Client: The target is a putative DNA-binding cyclic-nucleotide binding protein from Mariniradius, possibly just one domain: MESLQQLFGRFLALPQESQNKLESILTEKTLQKGELWIQEGEICDKIGFIERGLMRSFYYKDKKDITISFSTKGEFISSMSSFISRMPSYESAEALEICQVIEFQYDQLMPLLIEDRHVAYLYQRILEQNYIELEEHLIFSKFKSAKERYLELMETKPYIIHKASVGQIASYLDMSLETLSRIRATI

The starting binder is a nanobody: EVQLQASGGGLVQPGGSLRLSCAASGISVGRYNMSWYRQAPGKQREVVATIEPGGIITYQDSVEGRFTISRDMAKNTVYLQMNSLKPEDTAVYFCNAIRLGRRLIEYWGQGTQVTVSS

Predicted complex (target, then binder):
């Protein structure tokens, strides 16, 4: 199993001193099932890396709970718009089971980015890759049917189907409960 | 299925040269941080050279000036040209592909033995 520390060691452009500085600002947190990690309306002051468990991000619209994303082991999670802009988060994040999360606090990470150009470069590269992924998702989502979106979820992230509610899955895939039920029955 | 196929190792005299190849299938070498690692007997695996998607190249201090990493996008292959080889370069060499965005994605190739002996 790859740890976050082992991950840092794979970036040759990140000197050992820089790795040590990053490791010195890590904290670990355990979240219980249902525990909120980010709360809509508050400024998000942290970035997380999930070592164990499943989390989701969601918001309310017209009193409906709408799932934006799922995040699991080996993934970063944050309300990046809030983390970056310092404005209240549009979304909440919660644990769907017991989770272990490594946290980077805004007040410790941002000074380090100013102080250490190698850490700043790594941060830039991660953000650039995230931007590419978001842009590609935006472009390509226009061509996927509801069935294709469900099948892609089953193929790429089957663990979600067993751990998230049918309502959470339906909202994540941008389809009604009736549509999801029909698709699952025909498979 | 992603595969990274490393080849080109062998036995050489000190001061000699070898060229390692890492042929990739299932991914584009241009979209990943492509690295060569090596592991000497009894030692931890260490990164030797990296080429990033944008073309930025980084070398371990002990090989800079002697080793050159490159890639051929048309052949989807990464190379490590190793010149002025020394006995301390003796190791199993591995090809690695890593991409870190929202999720860590990592692949390893099989090793190829490089032996530098007098």
């Amino acid at each position: 199993m790859e740890s976050l520390q082992q991950l840092f060691g794979r970036f040759l452009a990140l000197p050992q001193e820089s790795q040590n500085k990053l490791e010195s600002i890590l904290t670990e947190k355990t979240l219980q099932k249902g525990e909120l990690w980010i709360q809509e309306g508050e400024i998000c002051d942290k970035i997380g890396f999930i070592e164990r468990g499943l989390m989701r991000s969601f918001y309310y619209k017209d009193k409906k709970d709408i799932t934006i994303s799922f995040s699991t082991k080996g993934e970063f999670i944050s309300s990046m718009s809030s983390f970056i802009s310092r404005m209240p988060s549009y979304e909440s994040a919660e644990a769907l089971e017991i989770c272990q999360v490594i946290e980077f606090q805004y007040d410790q990470l941002m000074p380090l980015l100013i102080e250490d150009r190698h850490v700043a470069y790594l941060y830039q590269r991660i953000l650039e890759q995230n931007y590419i992924e978001l842009e590609e998702h935006l472009i390509f989502s226009k061509f996927k049917s509801a069935k294709e979106r469900y099948l892609e979820l089953m193929e790429t992230k089957p663990y979600i189907i067993h751990k998230a509610s049918v309502g959470q899955i339906a909202s994540y895939l941008d389809m009604s409960l009736e549509t999801l039920s029909r698709i699952r029955a025909t498979i | 299925e992603v595969q990274l196929q490393a080849s080109g190792g062998g036995l050489v005299q000190p001061g000699g040269s070898l060229r390692l190849s890492c042929a990739a299938s299932g991914i584009s070498v241009g979209r990943y941080n492509m690295s060569w690692y090596r592991q000497a007997p009894g030692k931890q695996r260490e990164v030797v050279a990296t080429i990033e998607p944008g073309g930025i190249i980084t070398y371990q201090d002990s090989v800079e000036g002697r080793f050159t990493i490159s890639r051929d996008m048309a052949k989807n292959t990464v190379y490590l040209q190793m010149n002025s080889l020394k006995p301390e370069d003796t190791a199993v060499y591995f090809c690695n592909a890593i991409r870190l965005g929202r999720r860590l994605i990592e692949y390893w190739g099989q090793g190829t033995q490089v032996t530098v002996s007098s």

Where do they meet?

Consultant: The target offers a hydrophobic patch around L7, F11, L12 and I126, a strand carrying G74 to F76, and a helical face from Y121 to E136. The binder's CDR3 lies against the patch and strand, while CDR1 and CDR2 reach the helical face. Numbering is sequential along each chain, without an antibody scheme. Nothing here is measured in a lab: every structure and every effect comes from prediction.

Client: With the starting design as the reference, what do the binder substitutions T58I and L100T do?

Consultant: Predicted affinity decreases sharply. In the reference, the binder's T58 in CDR2 rests on target L12, and its L100 in CDR3 nestles among target L7, F11, F76 and I126. The variant has no reliable docked arrangement. A short, polar threonine probably fills that greasy pocket poorly, though the two effects cannot be separated here.

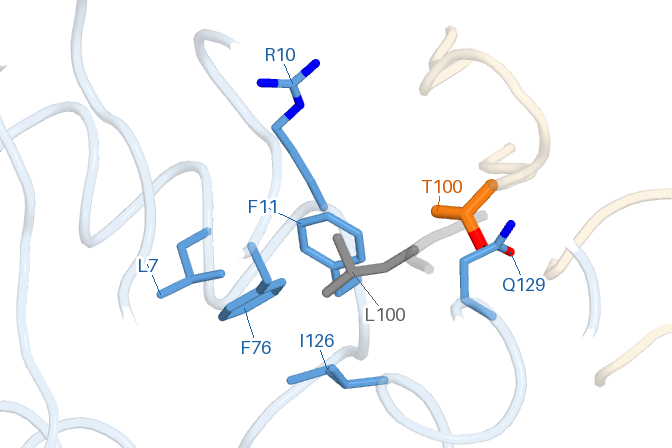
L100T near target L7, F11, F76 and I126, with the old side chain gray, the new one orange and target residues blue. These views use one predicted model apiece and draw its polar contacts as dashes; the text goes by what most predictions agree on, which may be fewer bonds.

Client: What about R102G with R103D, both in CDR3?

Consultant: The pair is predicted to be very harmful, and the binder's placement becomes uncertain. The backbone of its R102 normally hydrogen-bonds to target F76 and E133, while R103 lies against target E75. Glycine may loosen the loop, and aspartate would bring a negative charge beside that glutamate.

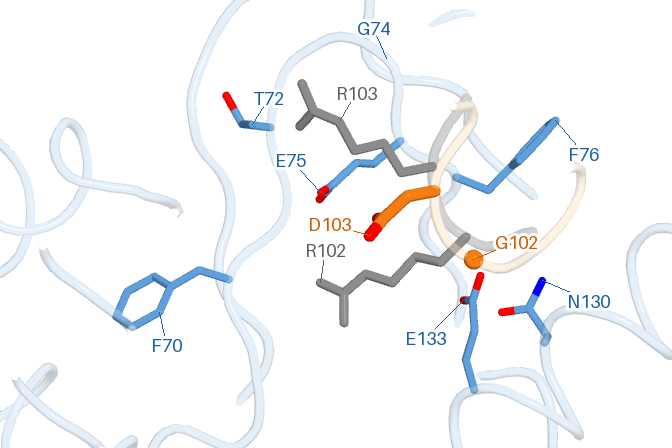
R102G and R103D overlaid on the reference pose, near target E75, F76 and E133.

Client: And I98V with R102S?

Consultant: Predicted binding is essentially unchanged, so the reference stays. The binder's V98 in CDR3 touches target F11 as isoleucine does. S102 keeps both backbone bonds and adds a side-chain hydrogen bond to target E133, and the binder's N33 gains one to target R125. Arginine at 102 appears dispensable in this setting.

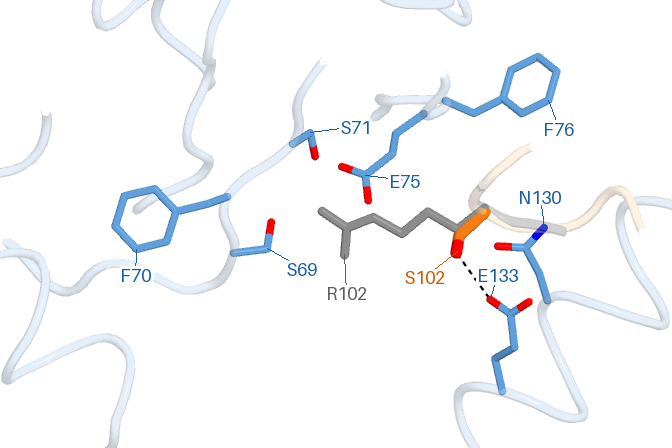
R102S beside target E75, F76 and E133.

Client: How does N33K with L100Y fare?

Consultant: The modelled interaction gets much weaker, with no dependable fit. In the reference, the binder's N33 in CDR1 only grazes target F11 and R125. Lysine there could repel the arginine, while tyrosine may be too bulky and polar for the pocket that holds L100.

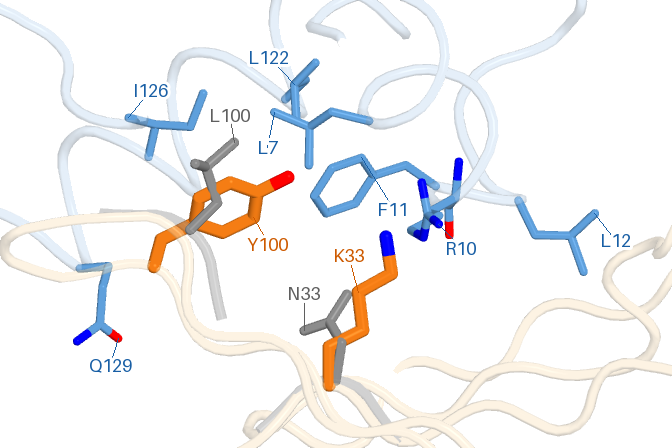
L100Y and N33K overlaid on the reference pose, near target L7, F11 and I126.

Client: What happens with I57T and R102K?

Consultant: Predicted affinity increases, and this becomes the reference. The binder's K102 retains arginine's backbone bonds and adds one to target N130. Its side chain lies along target E75 and hydrogen-bonds to S71 and the backbone of F76, so the slimmer lysine seems to suit this polar niche. Position 57 in CDR2 makes no lasting target contact with either residue. That points toward lysine as the cause, without isolating it.

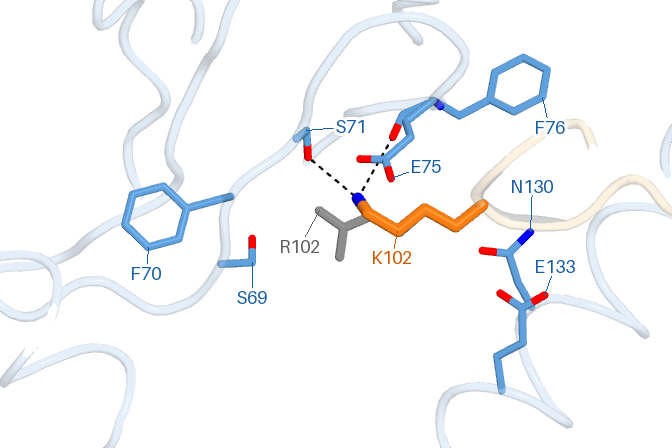
R102K among target S71, E75, F76 and N130.

Client: What is the effect of G54N with L100R?

Consultant: They are predicted to impair binding severely, and no trustworthy complex emerges. The binder's G54 in CDR2 only brushes target R125. Arginine at 100 would push a charge among target L7, F76 and I126, a likely cost, although losing glycine could also strain CDR2.

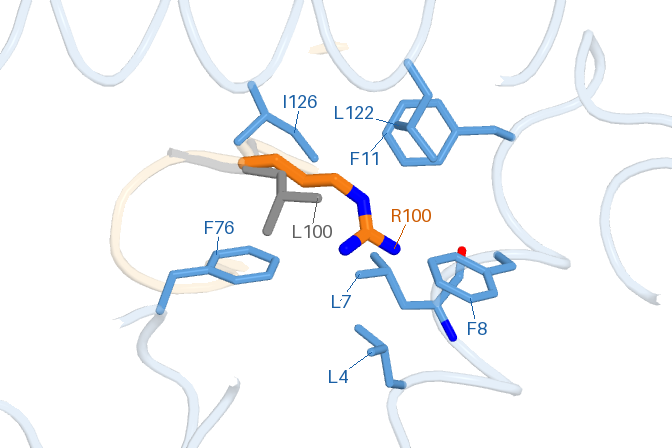
L100R overlaid on the reference pose, among target L7, F11, F76 and I126.

Client: How about T58I with L104F?

Consultant: Predicted binding is improved, and both carry into the new reference. The binder's I58 reaches target A13 as well as L12, a nonpolar surface that plausibly favors isoleucine over threonine. In CDR3, F104 keeps leucine's contact with target L7 and its backbone bond to G74. Either may contribute, and T58I's presence here suggests that L100T drives the first round's loss.

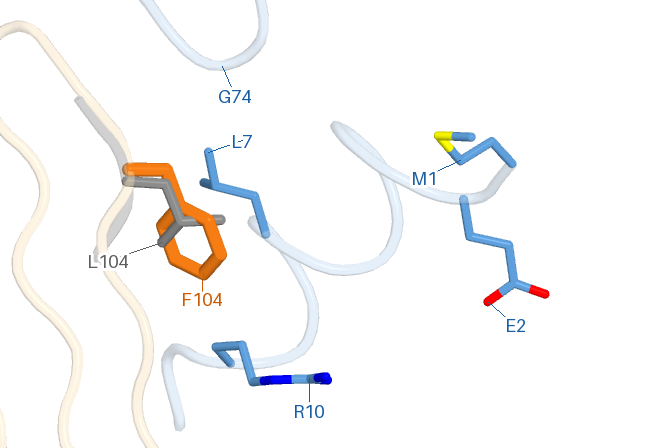
L104F beside target L7, R10 and G74.

Client: And I98E with G101L?

Consultant: Predicted affinity falls steeply, and the docking is unresolved. In the reference, the binder's I98 leans on target R10 and F11, and the backbone of G101 in CDR3 bonds to target N130. Glutamate would place a charge against an aromatic ring, and leucine may not fit where glycine approaches the helix.

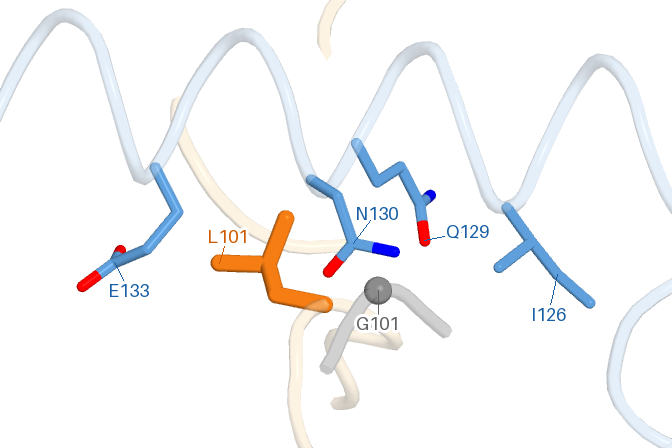
G101L near target I126, Q129, N130 and E133.

Client: What do L100I and K102S do?

Consultant: The modelled interaction gets weaker, though the binder stays docked. Its I100 still meets target L7 and I126 but loses F11 and F76, suggesting that shape matters as well as hydrophobicity. S102 keeps the backbone bonds and gains a side-chain bond to target E133, but gives up lysine's contacts with S71 and E75.

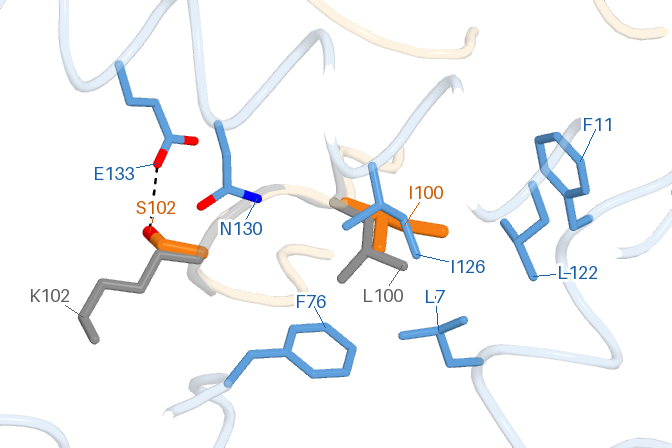
K102S and L100I with target L7, F11, F76, I126 and E133.

Client: What about K102L with E106D?

Consultant: This combination is predicted to be strongly harmful, leaving no convincing placement. Leucine cannot make the side-chain hydrogen bonds of the binder's K102. Its E106 in CDR3 forms a salt bridge with target R10, and aspartate, despite having the same charge, may be too short to hold it.

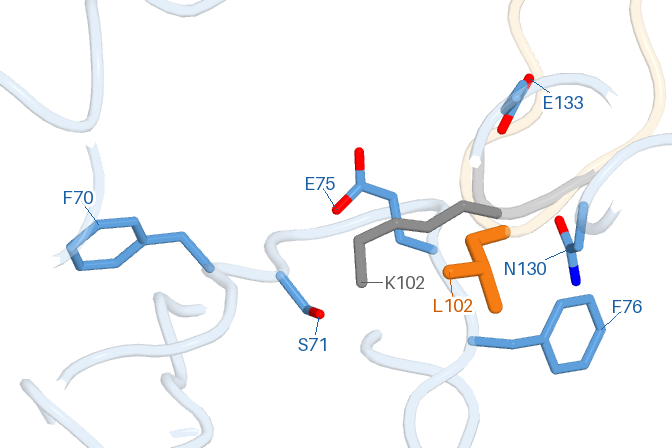
K102L beside target S71, E75 and F76.

Client: How does I58Y with K102A turn out?

Consultant: Predicted binding is greatly reduced, although the complex still forms in the model. The binder's Y58 covers target L12 and A13 just as isoleucine does, while A102 keeps only the backbone pairing with target F76. The lost polar contacts are the likelier explanation, but tyrosine may share the responsibility.

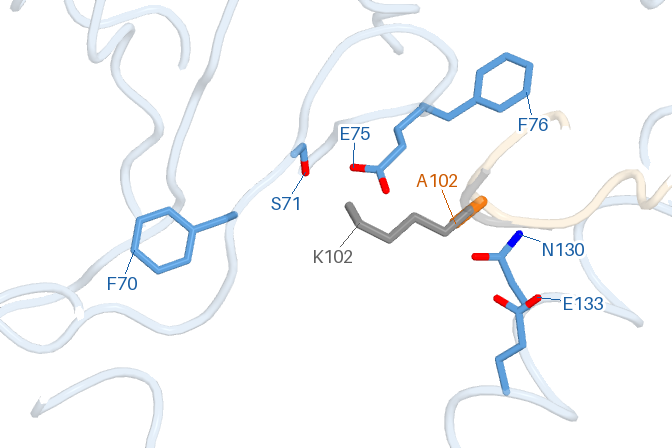
K102A near target S71, E75, F76 and E133.

Client: And E52F with K102T?

Consultant: Predicted affinity drops heavily, with no settled binding mode. The binder's E52 in CDR2 hydrogen-bonds to target Y121 and pairs with the charge of R125, and phenylalanine can do neither. Threonine at 102 probably also lacks lysine's reach toward target S71.

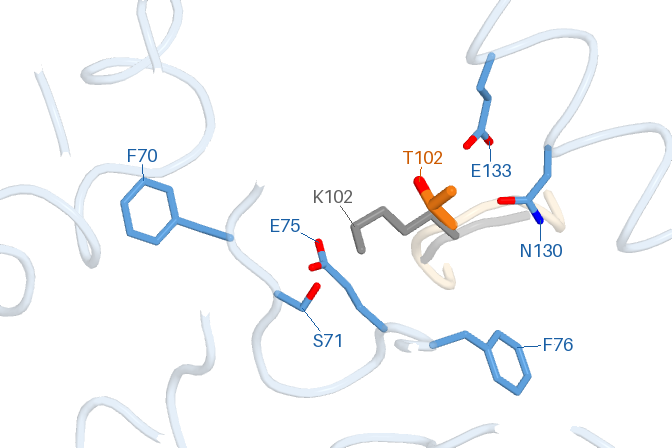
K102T overlaid on the reference pose, near target S71, E75 and F76.

Client: What follows from R31Y and N33I, both in CDR1?

Consultant: They are predicted to impair binding badly, and the binder has no reliable position. Tyrosine cannot reproduce the salt bridge from the binder's R31 to target E136. N33 only skims target F11 in the reference, so its contacts say little about isoleucine's share of the loss.

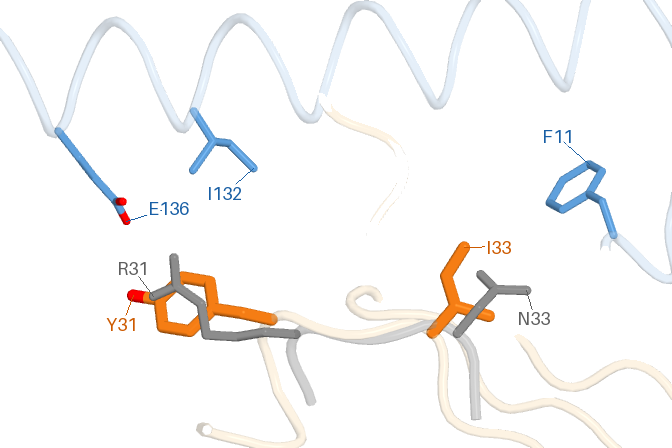
R31Y and N33I near target F11, I132 and E136.

Client: What about I98N with K102S?

Consultant: The modelled interaction gets far weaker, and the fit is uncertain. Asparagine puts a polar group where the binder's I98 meets target F11, and serine lacks lysine's reach. Both earlier variants with S102 stay docked, which casts more suspicion on I98N.

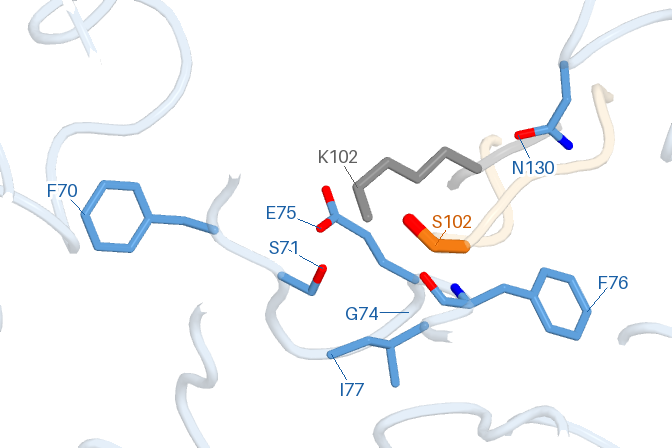
K102S overlaid on the reference pose, near target S71, E75 and F76.

Client: How do N33D and R103S fare?

Consultant: The pair is predicted to be helpful and becomes the reference. The binder's D33 forms a salt bridge with target R125, which the binder's E52 now also presses against. S103 keeps arginine's contact with target E75 and adds a hydrogen bond to it, while the binder's K102 loses its backbone bond to target N130. The new polar pairings plausibly outweigh that loss, though neither substitution is isolated.

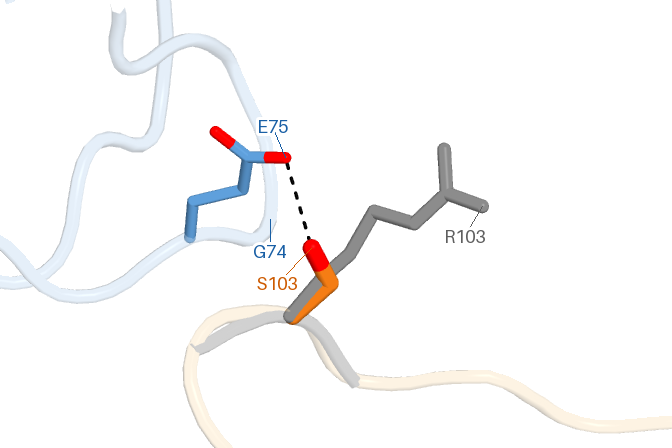
R103S beside target G74 and E75.

Client: Which design is best overall?

Consultant: The one carrying N33D, I57T, T58I, R102K, R103S and L104F. Its interface is confidently modelled, and predicted binding is greatly improved over the start: EVQLQASGGGLVQPGGSLRLSCAASGISVGRYDMSWYRQAPGKQREVVATIEPGGITIYQDSVEGRFTISRDMAKNTVYLQMNSLKPEDTAVYFCNAIRLGKSFIEYWGQGTQVTVSS

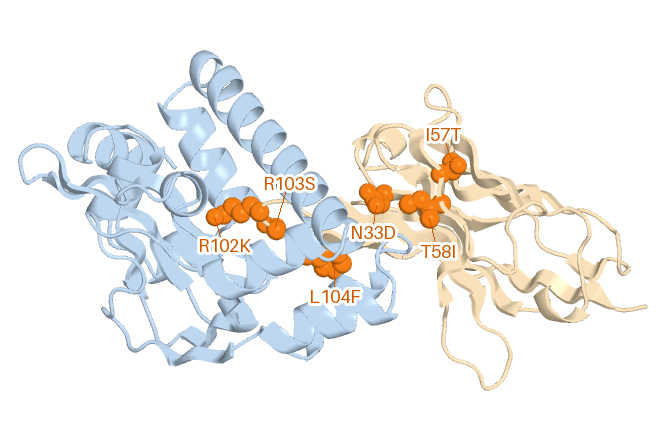
The final complex, with the target pale blue, the binder pale orange and side chains that differ from the start as orange spheres.

Client: So what does this target want from a binder?

Consultant: The predictions favor a well-fitted hydrophobic center bordered by matched polar groups. On the binder, that means leucine at 100 for the target's L7, F11, F76 and I126 pocket, isoleucine or valine at 98 against target F11, isoleucine at 58 over target L12 and A13, and phenylalanine or leucine at 104 against target L7.

Around that center, they favor keeping the CDR3 backbone bonded to target G74 and F76, with binder glycine at 101, lysine at 102 reaching target S71, and serine at 103 bonding to target E75. The binder's D33 and E52 match target R125, its R31 matches target E136, and its E106 matches target R10.

Since substitutions come in pairs, the warnings are inferences. The predictions argue against polar or charged side chains at binder position 98, reshaping 100, adding bulk at 101, trading lysine at 102 for a short or nonpolar residue, breaking the salt bridges, and placing like charges beside target R125 or E75.